# Designing a minibinder against Endonuclease VII

The target was Endonuclease VII, possibly a single domain of it.

Target sequence: MFLATTRRSPRMTRVPTCKDCIADGITTIRKPALTRAGNPVPGKRCVTHHRDRRKAARETAREQRLIDTYDIDLDEYDKIKDYQGGKCAICRIATGARRALAVDHDHATGYIRGCLCKPCNVMLGRARDSTEFFERAIEYLKSPPAFAVIGKRIAPIEREKLSARAELDT

Starting binder sequence: YYYDYDGDDDDDDAAGDAYINDPIFNMLMGEYTLAFIILKELEKNGADPEAIEAARQALEAIYYAMEDWEDAQDQG

Here is the predicted structure of the unmutated complex.
Amino acid sequence: MFLATTRRSPRMTRVPTCKDCIADGITTIRKPALTRAGNPVPGKRCVTHHRDRRKAARETAREQRLIDTYDIDLDEYDKIKDYQGGKCAICRIATGARRALAVDHDHATGYIRGCLCKPCNVMLGRARDSTEFFERAIEYLKSPPAFAVIGKRIAPIEREKLSARAELDT
Amino acid sequence: YYYDYDGDDDDDDAAGDAYINDPIFNMLMGEYTLAFIILKELEKNGADPEAIEAARQALEAIYYAMEDWEDAQDQG
């Protein structure tokens, strides 16, 4: 039964002071966002709208940096990332959820190549983007010269690790 | 009353290669590289799916440790 009362507190009928709650037609009074000094943030925004505005501002600034540095916008960035399966193109582990994948470019041609996590980008840079280096490194790993000369010899320090691991299995 | 916010984007540190000579970063890079190689060898050799998944999780854990370390540097 919905009965009107004549003694209701005016606080029960208050409207939000959050600028964005008002604009969205939200009638619930939400927790206000406060500065470290305890003052209301601009627009008297609730914690939800304040967080959303900060997120939007970060995204706008990020897009401007992408445009300024690489001449791609966020839509183009997302398309490249989607083409790679939503992950770093090399390790296929990093999603960019916490730290966005970096845009990689070819320093010789200027072409944008893809989105990489920092570790994979650093690995490419240390090898100077050399496909020849990587080809020779693969050959070395597949056919170590020592195997041909002395057979498969285990380094003593690695035998020590293997012995210690076997003792833990007991 | 217009947009005035205390956003992290205004405090954007010099990005990219600030850490490249840091000893801790380079130790973490070594651990990352080794874990990456282990994972790829297991996949190439058709190891048990459980061994491959354990190696993937190890690489992933190192990746997140590197993110945590980088986040701590950016905040300092």

Every structure and binding outcome described here was predicted by computation, not measured.

## The binder's helices and N-terminal loop

The first mutant carried K44R, in the binder's first helix, and the swap seemed to help predicted binding. The starting design had no reliable pose to compare with. R44 sat near target K142, another positive charge, so the contacts did not explain the gain. This mutant became the current lead.

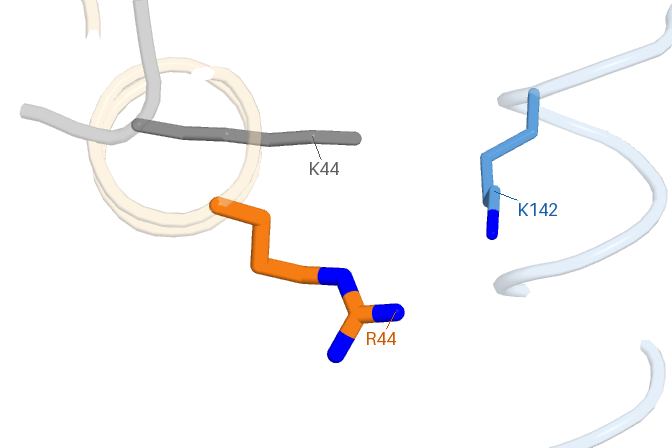
Binder swap K44R near target K142, with old side chains gray, new ones orange and target residues blue throughout the close-ups. Here and below, any dashes link polar atoms that lie close in one sampled model; a bond that most other predictions lack is treated as absent in the text.

On the next prediction, D9G would leave binding about the same. In the binder's N-terminal loop, D9 had no consistent target contact, and G9 only grazed target R62 in a shifted pose. The swap was not kept.

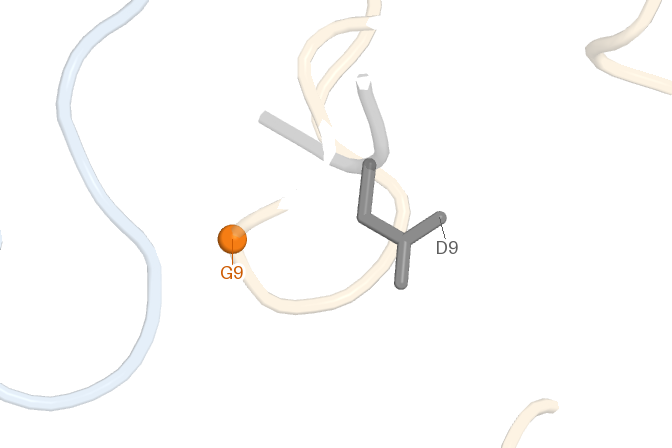
D9G, with the old binder overlaid on the new pose and no target residue close enough to draw.

The Y64F mutant, altered in the second helix, was expected to keep roughly the current lead's affinity. Y64 had brushed target R98, while F64 made no steady contact after the binder shifted. The hydroxyl apparently contributed little, and the current lead stayed.

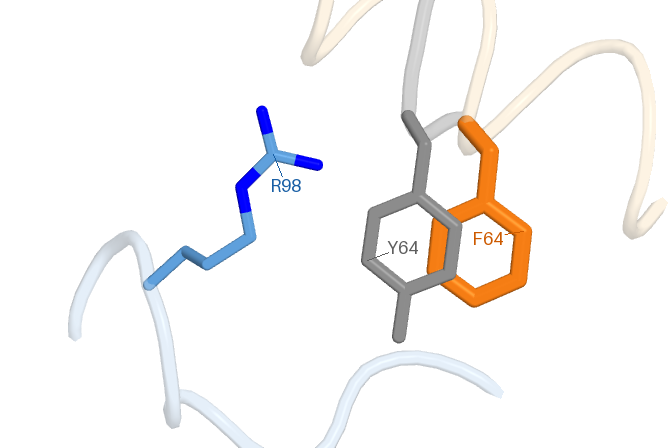
Y64F beside target R98.

M29Q, in the first helix, seemed to help predicted binding greatly. Methionine had packed against target P119, V122 and M123. Glutamine retained the P119 and V122 packing and added a hydrogen bond to the P119 backbone. Its amide can donate such a bond, which methionine's side chain cannot, and this probably helped fix the helix in place.

Elsewhere, the backbones of binder A15 and A18 gained hydrogen bonds to target K118, binder I37 met target A137, and R44 no longer sat close to the like charge of target K142. This mutant became the current lead.

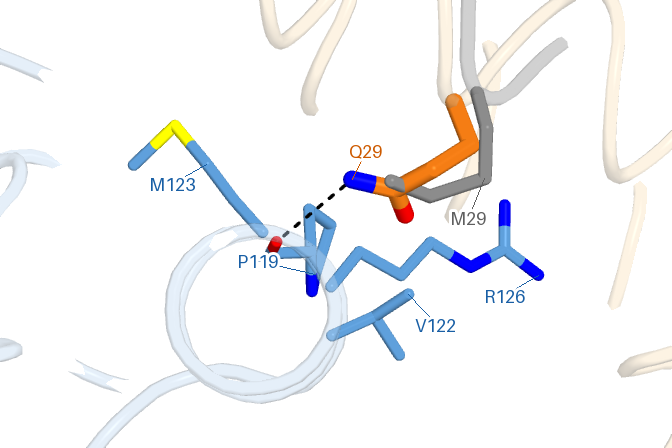
M29Q with target P119, V122, M123 and R126.

## The helical face against the target

As modelled, Y32F/Y63F would make binding much weaker. Binder position 32 still packed on target P119 and C120, and position 63 on target I93, A94, C117 and P119. However, the pose moved, breaking the A15 and A18 bonds to target K118 and the contact of binder K40 with target I138. The rings' own contacts did not explain the loss, and this mutant could not separate the two hydroxyls. Both swaps were dropped.

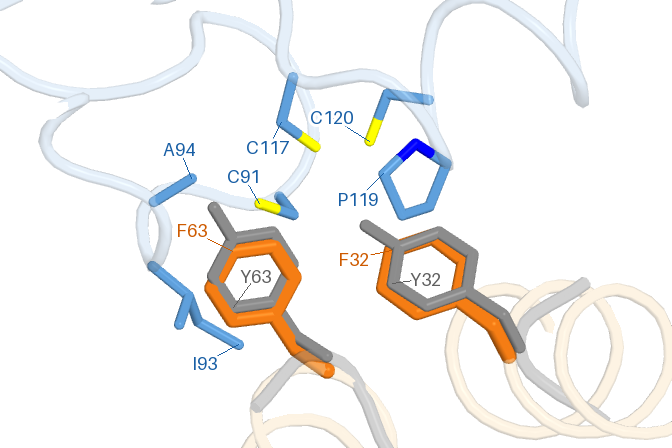
Y32F/Y63F among target C91, I93, A94, C117, P119 and C120.

The Y1I/F36L mutant was predicted to lose affinity. Neither residue at the binder's N-terminus made steady contact. In the first helix, L36 kept the packing of F36 on target I90 and M123 and added C91. The shifted binder gained a salt bridge from E41 to target K142 but lost its backbone bonds to target K118. Leucine may have filled the site less well than a flat ring, though Y1I could also have mattered. Neither was kept.

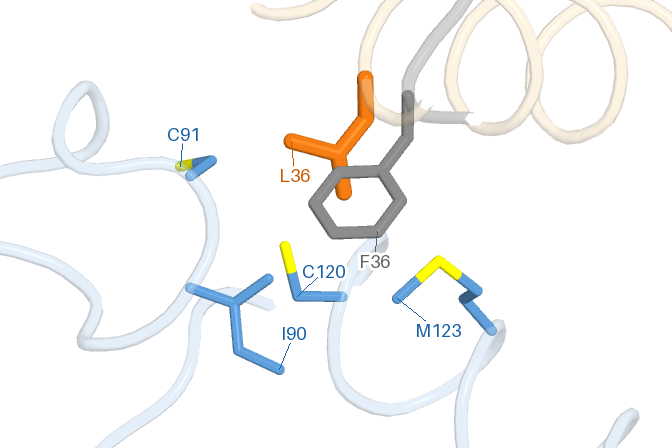
F36L with target I90, C91, C120 and M123.

T33W/R44L, both in the first helix, seemed to hurt predicted binding badly. W33 packed on target M123 as threonine had, so its bulk bought no new partner. R44 had packed on target I138, which the shorter leucine scarcely reached. The pose shifted, and the backbone bonds to target K118 were again lost. Crowding at 33 or lost reach at 44 could have been responsible, and the pair was discarded.

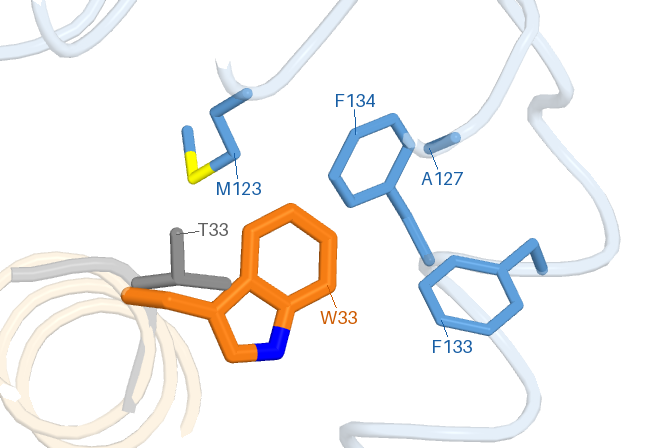
T33W with target M123, A127, F133 and F134.

By the next calculation, E41A would make little difference to binding. Binder E41 had lain against target I138 and K142, whereas alanine touched L141 in a shifted pose. The backbone bonds to target K118 disappeared, as did one from binder I20 to target R126. Their loss alone therefore need not be costly. The current lead was unchanged.

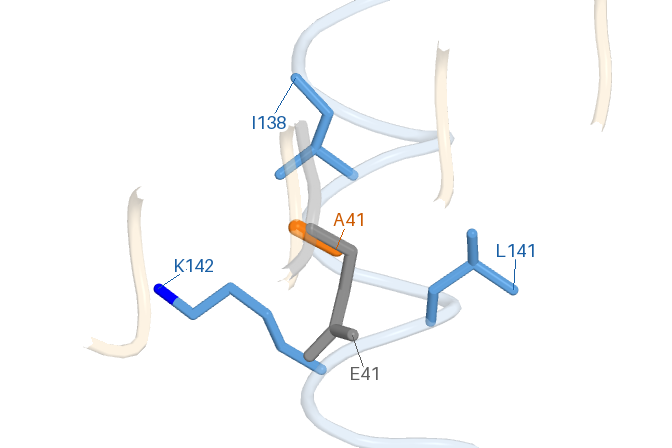
E41A with target I138, L141 and K142.

## The loop and the patch around target P119

The D4N mutant was expected to lose a great deal of affinity. In the binder's loop, D4 had only skimmed target R54, and N4 had no steady partner. The pose moved, and binder A18 lost its bond to target K118. Removing a negative charge may have reduced attraction to this basic target, but such faint contact hardly explained so large an effect. D4 was retained.

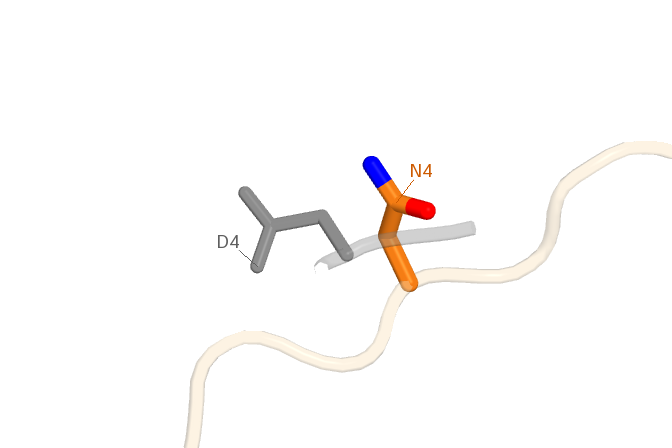
D4N, with the old binder overlaid on the new pose and no target residue within drawing range.

Q29M/R44E seemed to hurt computed binding severely. Methionine still packed on target P119 and V122 but gave up the backbone hydrogen bond, and E44 made only glancing contact with target I138. The reversal at 29 agreed with the earlier benefit of glutamine, although the charge flip at 44 may have added to the loss. Neither swap was carried forward.

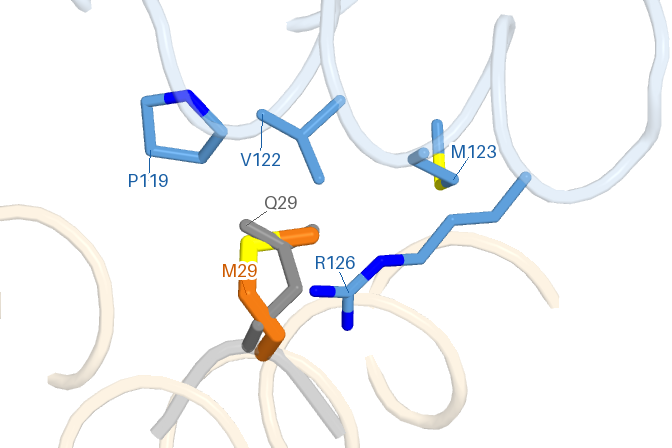
Q29M with target P119, V122, M123 and R126.

On this prediction, Y3D/M66F would weaken binding sharply. Binder Y3 had lightly touched target R36 and R54, while D3 held no contact. In the second helix, F66 kept methionine's packing on target P119 and added K118. The binder shifted, losing backbone bonds to target K118 and R126. A rigid ring may have fitted worse than flexible methionine, but neither swap was tested alone, and both were dropped.

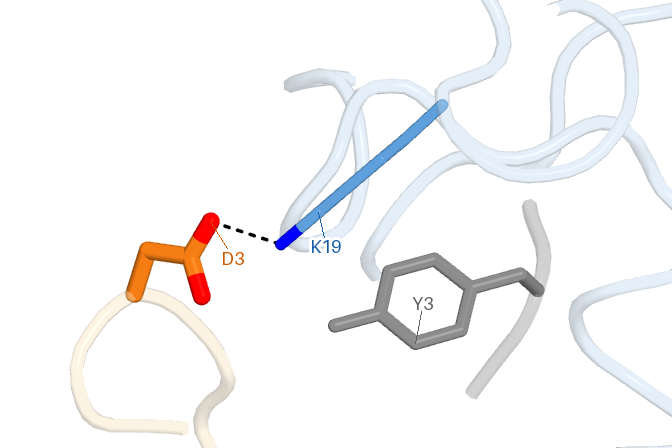
Y3D near target K19, with the old binder overlaid on the new pose.

The single Y63F mutant was predicted to lose much of its affinity. The ring still packed on target I93, A94, C117 and P119, but the pose shifted and contacts with target K118, I138 and K142 were lost. This swap was thus enough to account for the earlier Y32F/Y63F result, leaving Y32F unresolved. The hydroxyl appeared important, although no hydrogen bond from it was seen to explain why. Y63 stayed.

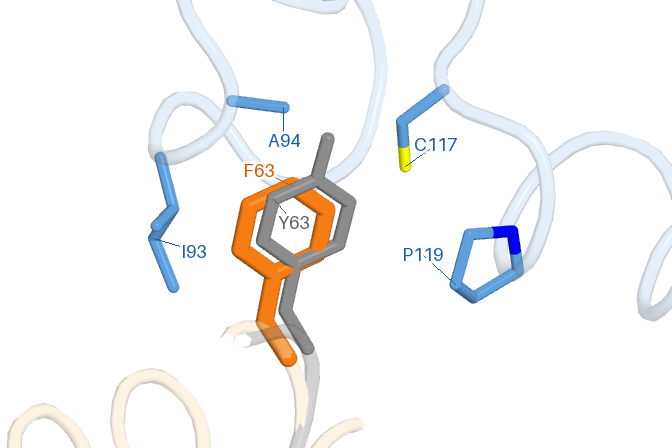
Y63F with target I93, A94, C117 and P119.

I20M, in the binder's loop, seemed very harmful to predicted binding. I20 had hydrogen-bonded through its backbone to target R126, whereas M20 packed on target V122. Binder K40 and N45 also lost their packing on target I138 and K142 as the pose changed. Branched isoleucine may have held the loop in a more suitable shape, and it was retained.

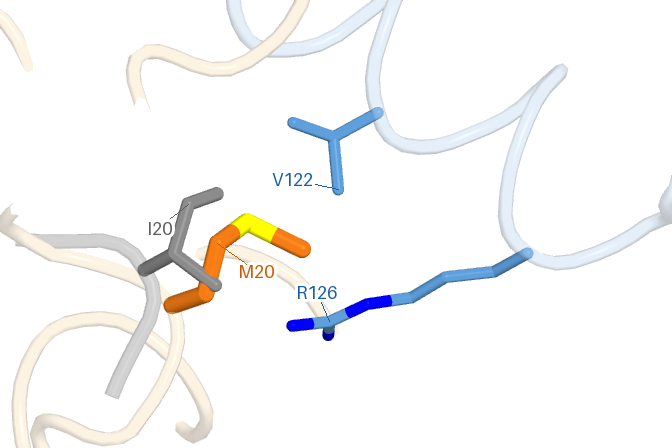
I20M with target V122 and R126.

## The target's C-terminal helix and basic patches

As computed, I37L/E70M would make binding stronger. In the first helix, I37 had packed on target A137, I138 and L141, while L37 lay against F134 and A137. In the second, M70 preserved the packing of E70 on target R99 and K118 but gave up the salt bridges to them.

In the new pose, binder Y19 hydrogen-bonded to target R99 and Y64 packed on target I93, while the backbone bonds to target K118 were lost. Better nonpolar fit may have outweighed the lost polar contacts, though neither swap could be credited alone. Both entered the current lead.

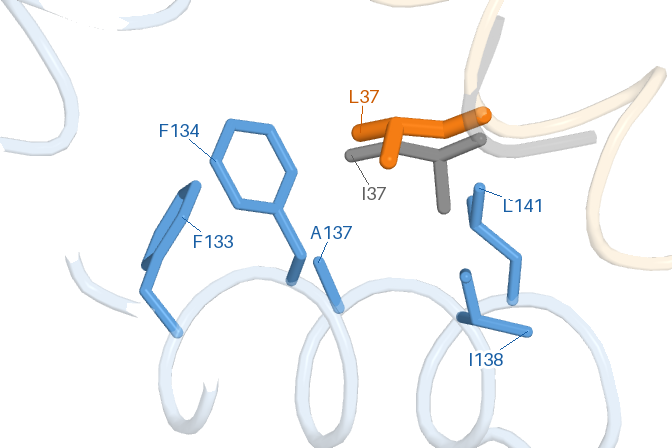
I37L with target F133, F134, A137, I138 and L141.

The L37S/E41D mutant was expected to lose affinity heavily. Binder L37 had packed on target F134 and A137, and E41 on target I138 and K142. Neither shorter, polar replacement held any contact, and binder Q29 and Y32 lost their packing on target P119. Since position 41 had earlier tolerated alanine, losing leucine was the likelier cause, though aspartate might have carried its own cost. Both swaps were dropped.

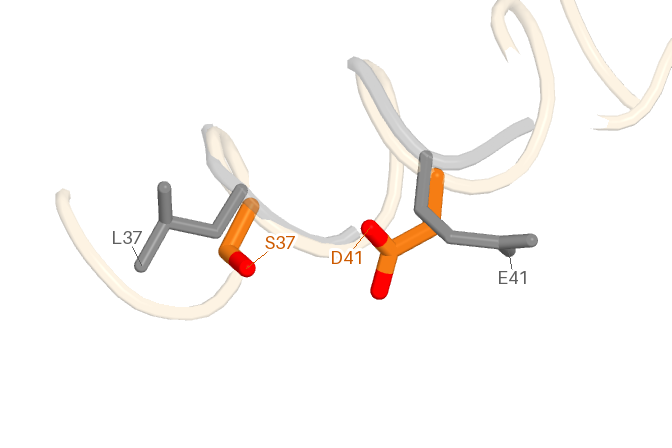
L37S/E41D, with the old binder overlaid on the new pose and no target residue near enough to show.

Y5F/D8Y seemed not to matter for predicted binding. Neither original loop residue had a steady contact. After a shift in pose, F5 packed on target R65 and Y8 grazed target A100. These peripheral contacts brought no clear benefit, and the current lead stood.

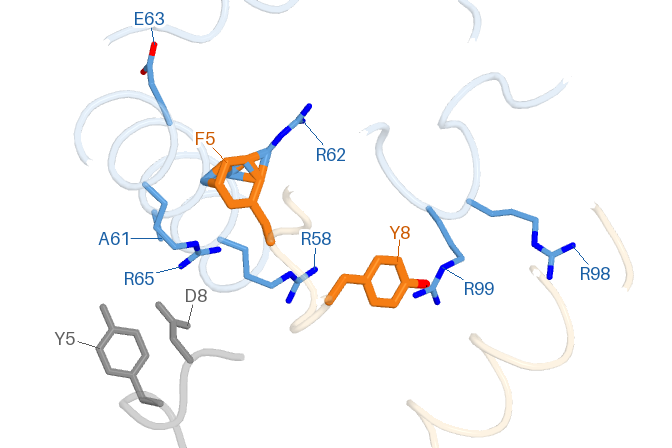
Y5F/D8Y with target R58, A61, R62, E63, R65, R98 and R99, and the old binder overlaid on the new pose.

## The whole interface

The best design carried M29Q/I37L/K44R/E70M. It had a confidently modelled interface and was predicted to bind far better than the start.

Final binder sequence: YYYDYDGDDDDDDAAGDAYINDPIFNMLQGEYTLAFLILKELERNGADPEAIEAARQALEAIYYAMEDWMDAQDQG

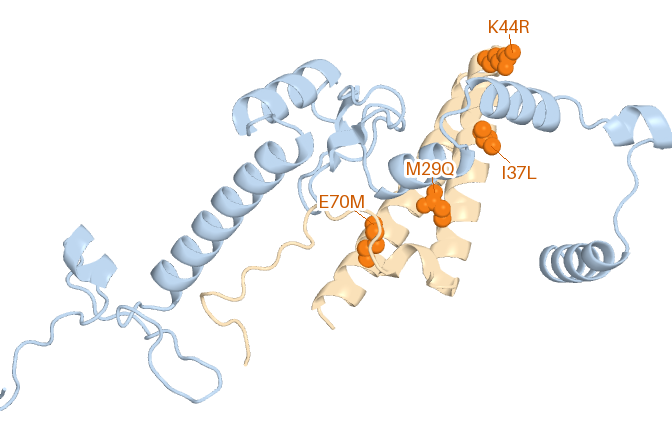
The final complex, with the target pale blue, the binder pale orange and the changed side chains as orange spheres.

The predictions favored two binder helices gathered around target P119. The clearest preferences were glutamine at binder position 29, bonding to the P119 backbone, and tyrosine at 63, packing between target I93 and P119. Binder Y32, T33, F36 and M66 filled out this patch.

Toward the target's C-terminal helix, the models favored a nonpolar residue at binder 37 against target F134 and A137, with long side chains at 40 and 44 reaching target I138. Binder E67, D68, D71 and D74 supplied acidic partners for target R98 and R99, while position 70 could be nonpolar. Binder I20 and N26 hydrogen-bonded to target R126.

The predictions argued against Y63F, I20M and D4N individually. Evidence from paired swaps also cautioned against extra bulk at binder 33 or 66, smaller residues at 36 or 44, and a small polar residue at 37.